The target was an SLH domain-containing protein from Paenibacillus, possibly a single domain of it: MNGYADGSFKPNATITRAEMVTMISRVMNLSVLSTGARASYSDVSSGHWAADAIEQASSAKLIQGISASSFAPDRKAARAEAVTLILRALESDSKIKAMIEGL

The starting design was a 75-residue helical minibinder: DEEEEEEEEEEEMIEKFKELIKKLVKRFKHKKKFQAFLKKLEKVYEKIENGELTFGDLKEIMKVLLDIFMLMMND

Predicted starting complex, target first:
Amino acid sequence: MNGYADGSFKPNATITRAEMVTMISRVMNLSVLSTGARASYSDVSSGHWAADAIEQASSAKLIQGISASSFAPDRKAARAEAVTLILRALESDSKIKAMIEGL
Amino acid sequence: DEEEEEEEEEEEMIEKFKELIKKLVKRFKHKKKFQAFLKKLEKVYEKIENGELTFGDLKEIMKVLLDIFMLMMND
């Protein structure tokens, strides 16, 4: 992530759903949760720069498209979407889920 | 139809997140080592329902949640 060095980015810039999923996948290593590509979105070709991250998160049921065939990768992400994706990823670990439930 | 179900589940997950924050604050508010993380978590709580996600928001959310999880695992 050399392009994300401090001071070289605008932290107040909005991000797209594709950007959100890609950044989360880098930090949380979503490939470990993936069961393989299970969703095929007509607006996300296999050559799309975020295709791997989108397929990983979708196959793990951490995020859904806006329909069975459309992901809307260029739509602006909402804060609620990020929280939902991260919480689903955290709860997929049985130790973390048990710790959260024990609170 | 699927978008409606996801929106309902997102609302449920947001409420779970808010309850998690409340429980963390209640449990750890007297522990000095958690004070900085609890303040950051409260700021995330205030932002969560409004507006589009920014690059800074995403970094803050991920860092706070991962840091708290690591502290809980090592406590």

The site was largely helical and hydrophobic. Binder helix 1 lay along target Val83, Thr84 and Leu87, while helix 3 ran from target Pro11 past Met23, Val27 and Ile86 to Met99. The loop before helix 3 made backbone hydrogen bonds near target Ile15. All structures and binding outcomes here are computer predictions, not measurements. Substitutions refer to the binder, and each design was compared with the best so far, called the reference.

The first design, Met13 to Leu with Thr54 to Met, was predicted to bind like the starting reference, which was retained. Leucine preserved the hydrophobic contact with target Thr84 and Leu87. Met54 lacked the hydroxyl that had bonded to the backbone of target Pro11, with no apparent net cost.

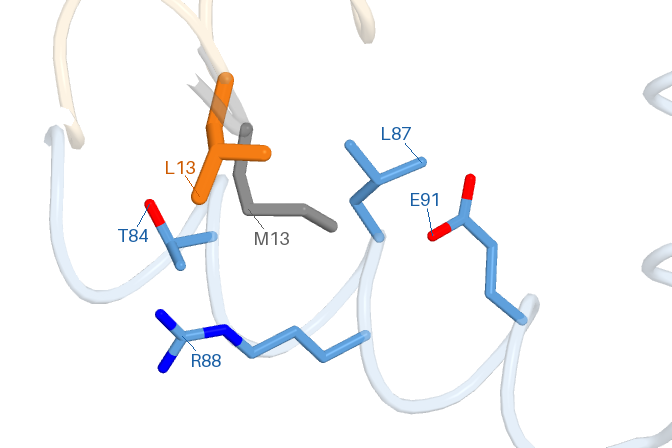
Met13 to Leu near target Thr84 and Leu87, with the old side chain gray, the new orange and target residues blue. These views use one predicted model apiece and draw its polar contacts as dashes; the discussion ignores those that don't recur across predictions.

In silico, Lys23 to Val with Met62 to Trp lowered affinity and was discarded. Val23 still met target Leu103. Trp62 added target Met28, Ala89 and Leu90 to methionine's partners, but binder Glu9 lost its salt bridge to target Arg88. Tryptophan may have been too bulky for this patch.

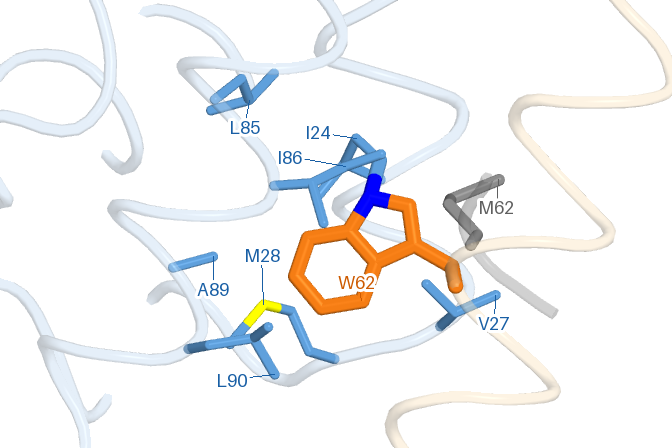
Met62 to Trp among target Ile24, Val27, Met28, Ile86, Ala89 and Leu90.

According to the structural model, Glu52 to Arg with Phe69 to Arg decreased binding. Loop residue 52 left target Thr14 and Lys76. Arg69, in helix 3, formed a salt bridge with target Asp93 but gave up Met99, and the binder shifted. An exposed ion pair was probably poor compensation for hydrophobic contact.

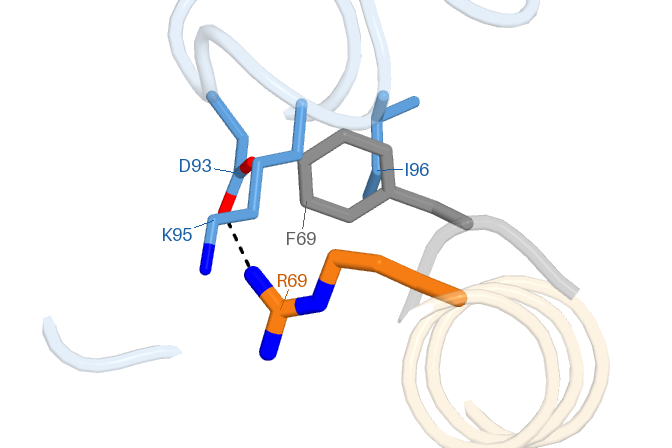
Phe69 to Arg near target Asp93, Lys95 and Ile96, with the old binder superimposed on the new pose.

Predicted binding after Glu3 to Ile, Thr54 to Val and Ile61 to Tyr was essentially unchanged, so the reference stayed. The salt bridge from residue 3 to target Arg75 and the hydrogen bond from residue 54 to target Pro11 both disappeared, suggesting that neither was essential. Residue 61, already marginal, made no lasting contact.

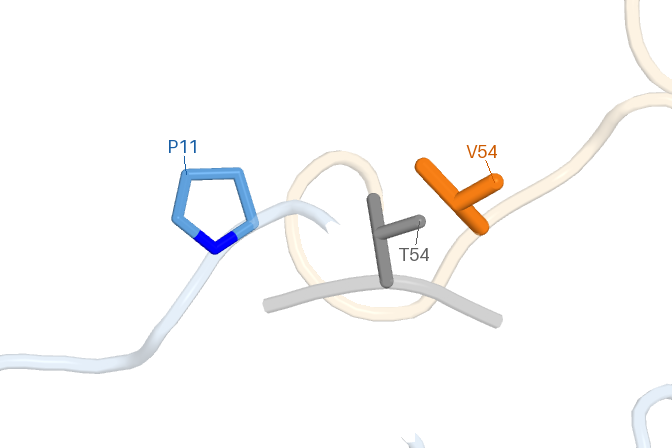
Thr54 to Val beside target Pro11, with the old binder superimposed on the new pose.

With Phe17 to Met in place, the modelled binder engaged the target better and became the reference. This helix 1 residue kept target Val83 and Leu87 and also reached Ile86. A flexible chain plausibly fitted among these branched side chains better than a rigid ring. Binder Glu10 also ceased to lie near the like charge of target Glu81.

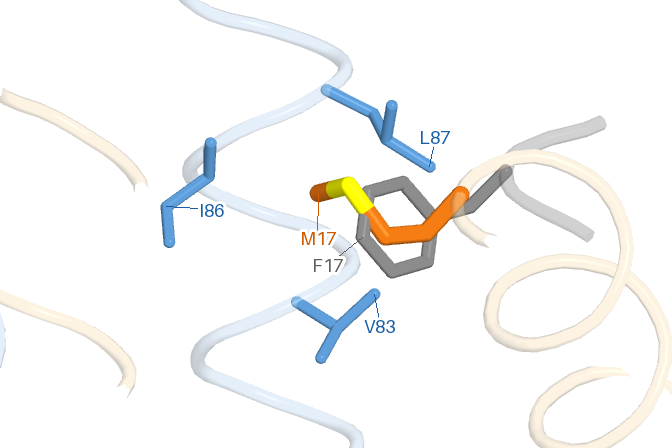
Phe17 to Met against target Val83, Ile86 and Leu87.

Computed binding by the Met17 to Tyr variant trailed that of the reference. Like phenylalanine, tyrosine touched target Val83 and Leu87 but missed Ile86, and the binder shifted. Both aromatic residues thus appeared less suited to this position than methionine, which was kept.

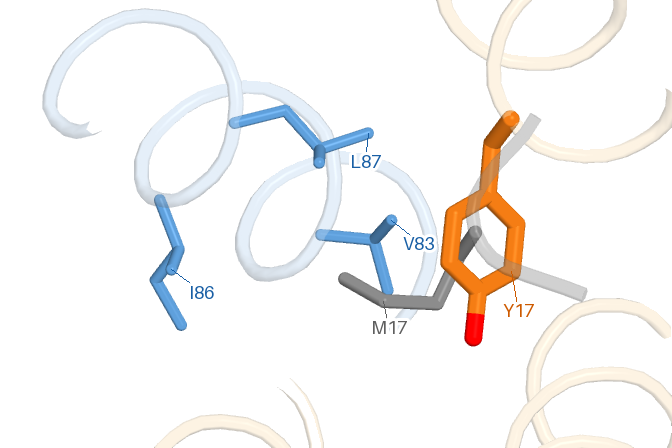
Met17 to Tyr against target Val83, Ile86 and Leu87.

The design with Leu66 to Phe and Met73 to His behaved as an equivalent binder in the model and was not adopted. In helix 3, Phe66 exchanged target Val27 for Ile96, while His73 lost Ile96 but kept Lys95 and Met99. Contact seemed to have been merely redistributed.

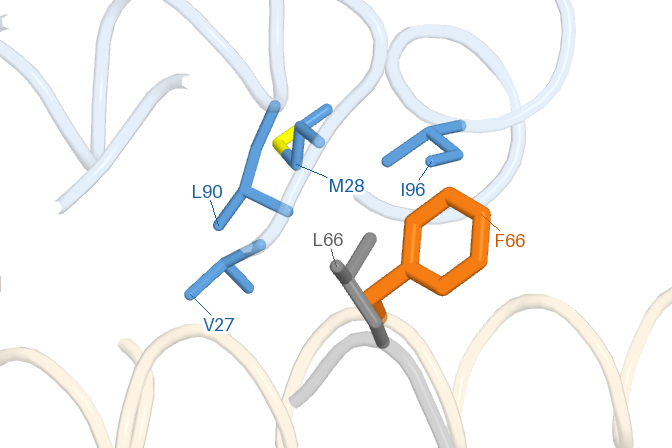
Leu66 to Phe near target Val27, Met28, Leu90 and Ile96.

In silico, Met13 to Phe with Leu66 to Phe lowered affinity sharply. The complex could not be placed reliably, so the new contacts were unknown. Since Phe66 had been tolerated in the previous design, the likelier cause was a rigid ring where Met13 had rested against target Thr84 and Leu87.

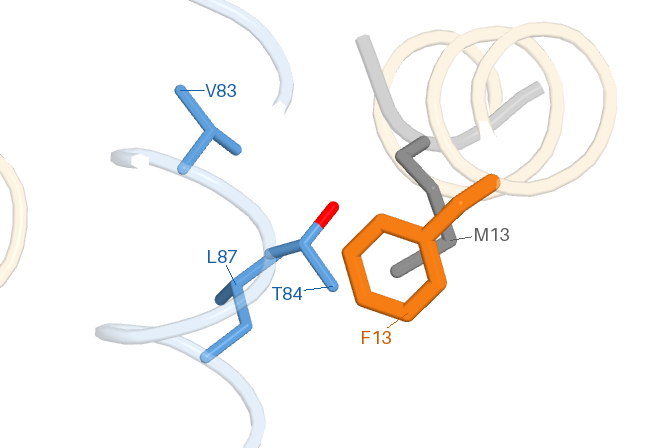
Met13 to Phe near target Val83, Thr84 and Leu87.

According to the model, Lys23 to Val, Thr54 to Trp and Met62 to Val together left binding about the same, and the reference stood. Val23 kept target Leu103, Trp54 added Pro11, and the shorter Val62 lost Ile24 but held Val27, Met28 and Ile86. The tolerance of Val23 here pointed toward Trp62 as the earlier liability.

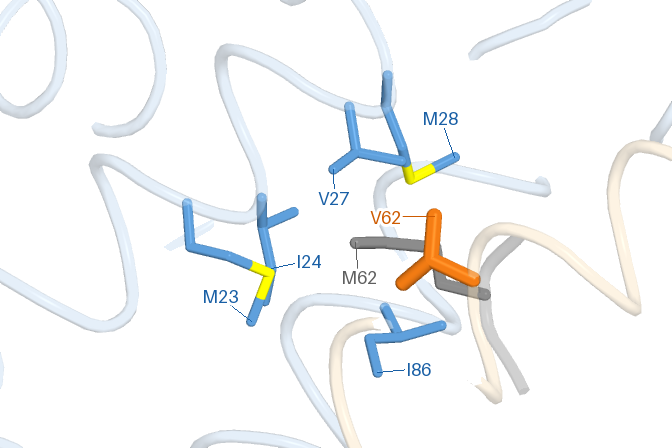
Met62 to Val near target Ile24, Val27, Met28 and Ile86.

Binding after Leu53 to Val and Leu66 to Thr was predicted to be unchanged, and neither was adopted. Loop residue 53 kept its hydrogen bond to target Arg79, which used the binder's main chain. Thr66 lost target Val27 and only grazed Met28 and Leu90, suggesting that position 66 contributed little.

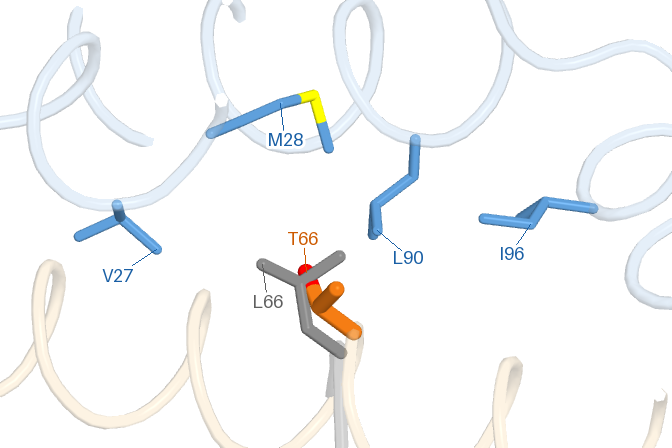
Leu66 to Thr near target Val27, Met28, Leu90 and Ile96.

With Leu53 to Val and Gly56 to Ser, the target was engaged better in the model, and this design became the reference. Val53 now lay against target Arg79 as well as bonding to it, and binder Phe55 regained target Met23. Residue 56 made no lasting contact before or after. Serine may have steadied the start of helix 3, but its effect was not isolated.

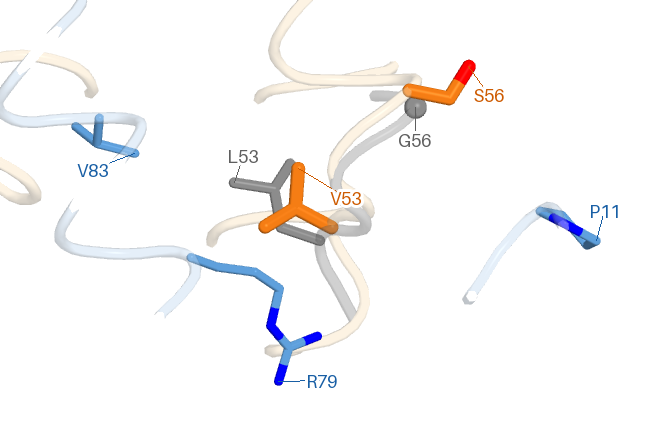
Leu53 to Val and Gly56 to Ser near target Pro11, Arg79 and Val83.

Predicted binding by the variant with Phe37 to His, Phe55 to Tyr and Met62 to Phe surpassed that of the reference, and all three were carried forward. Residue 37, in helix 2, stayed off the target. Tyr55 kept target Ile15 and Met23 but exchanged Ala77, Ala78, Arg79 and Ala82 for Phe9 and Pro11, while binder Ser56 bonded to the Pro11 backbone. Phe62 extended to target Ala89 and Leu90, as tryptophan had, perhaps fitting more easily with its smaller ring. The gain could not be assigned to one substitution.

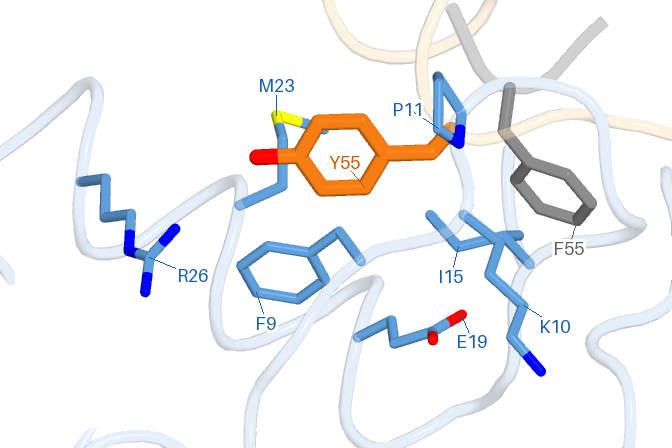
Phe55 to Tyr near target Phe9, Pro11, Ile15 and Met23.

The design with Lys63 to Gly and Phe69 to Leu behaved as a weaker binder in the model. Gly63 lost target Val27 and may also have loosened helix 3, since glycine favors helices poorly. Leu69 kept target Leu90 and Met99 but lost Ile96 and Ile100, suggesting that this patch needed the larger ring.

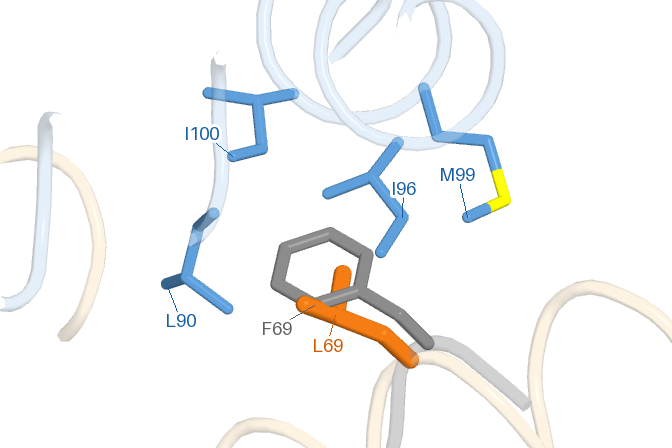
Phe69 to Leu near target Leu90, Ile96, Met99 and Ile100.

In silico, Met13 to Asn, Ile48 to Met and Phe62 to Gly lowered affinity. Asn13 gained a hydrogen bond to target Thr84, while Met48 left Arg79. Gly62 only brushed target Met28 and Ile86, vacating the broad hydrophobic patch that phenylalanine had covered. That loss was a plausible cause, although not separately tested.

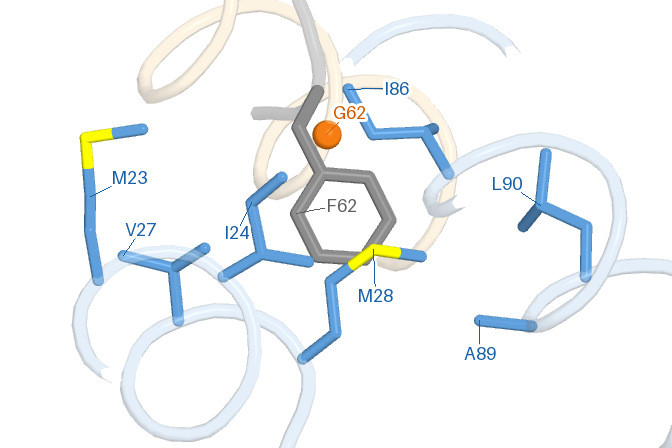
Phe62 to Gly near target Ile24, Val27, Met28, Ile86, Ala89 and Leu90.

According to the model, Glu9 to Tyr with Glu49 to Phe decreased binding. Tyr9 replaced a salt bridge to target Arg88 with a hydrogen bond. Phe49, in helix 2, touched target Val83 but lost the backbone bond to Arg79. Removing acidic groups near two arginines probably cost more than the rings returned.

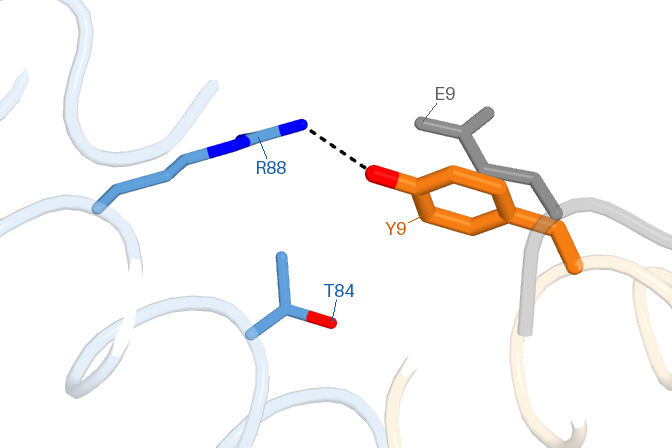
Glu9 to Tyr near target Thr84 and Arg88.

Predicted binding after Met13 to Gln, Ile48 to Val and Lys59 to Arg was greatly reduced. Each kept its target partners: Thr84 and Leu87, Arg79, and Met23, respectively. Binder Glu49 and Glu52, however, lost their bonds to target Arg79 and Thr14. A polar amide against target Leu87 may have been unfavorable, but the contacts did not explain the size of the drop.

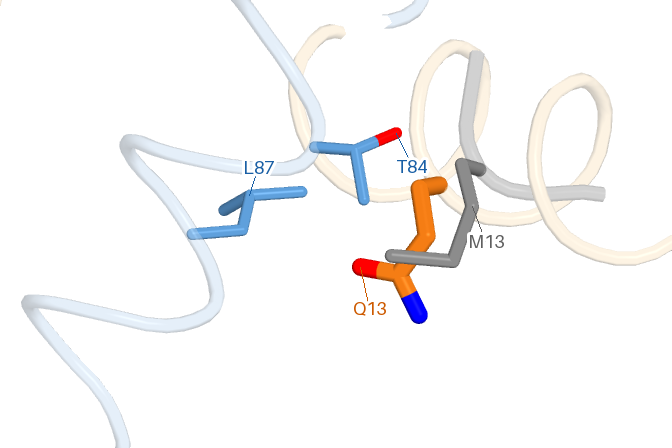
Met13 to Gln against target Thr84 and Leu87.

The best design carried Met17, His37, Val53, Tyr55, Ser56 and Phe62. Its interface was modelled with confidence, and it was predicted to bind far better than the start: DEEEEEEEEEEEMIEKMKELIKKLVKRFKHKKKFQAHLKKLEKVYEKIENGEVTYSDLKEIFKVLLDIFMLMMND

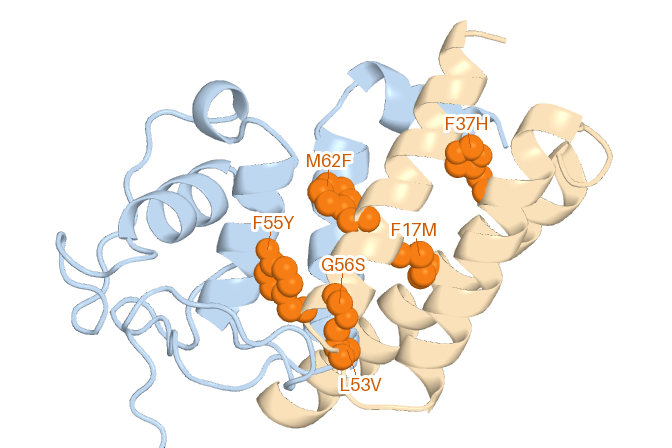
The final complex, with the target pale blue, the binder pale orange and the substituted side chains as orange spheres.

The predictions favored a hydrophobic face matched in shape to the target. In binder helix 1, this meant methionine or leucine at 13 against target Thr84 and Leu87, and methionine at 17 against target Val83, Ile86 and Leu87. In helix 3, it meant phenylalanine at 62 over target Val27, Ile86 and Leu90, and at 69 over target Ile96, Met99 and Ile100. Val53, Tyr55 and Ser56 held the region around target Pro11 and Ile15, and glutamates at 9 and 49 were best retained near target Arg88 and Arg79. Binder positions 3, 54 and 66 appeared permissive.

The predictions disfavored aromatic rings at 17. On less direct evidence, from combined substitutions, they also disfavored phenylalanine or amides at 13, tryptophan or glycine at 62, and a smaller or charged side chain at 69.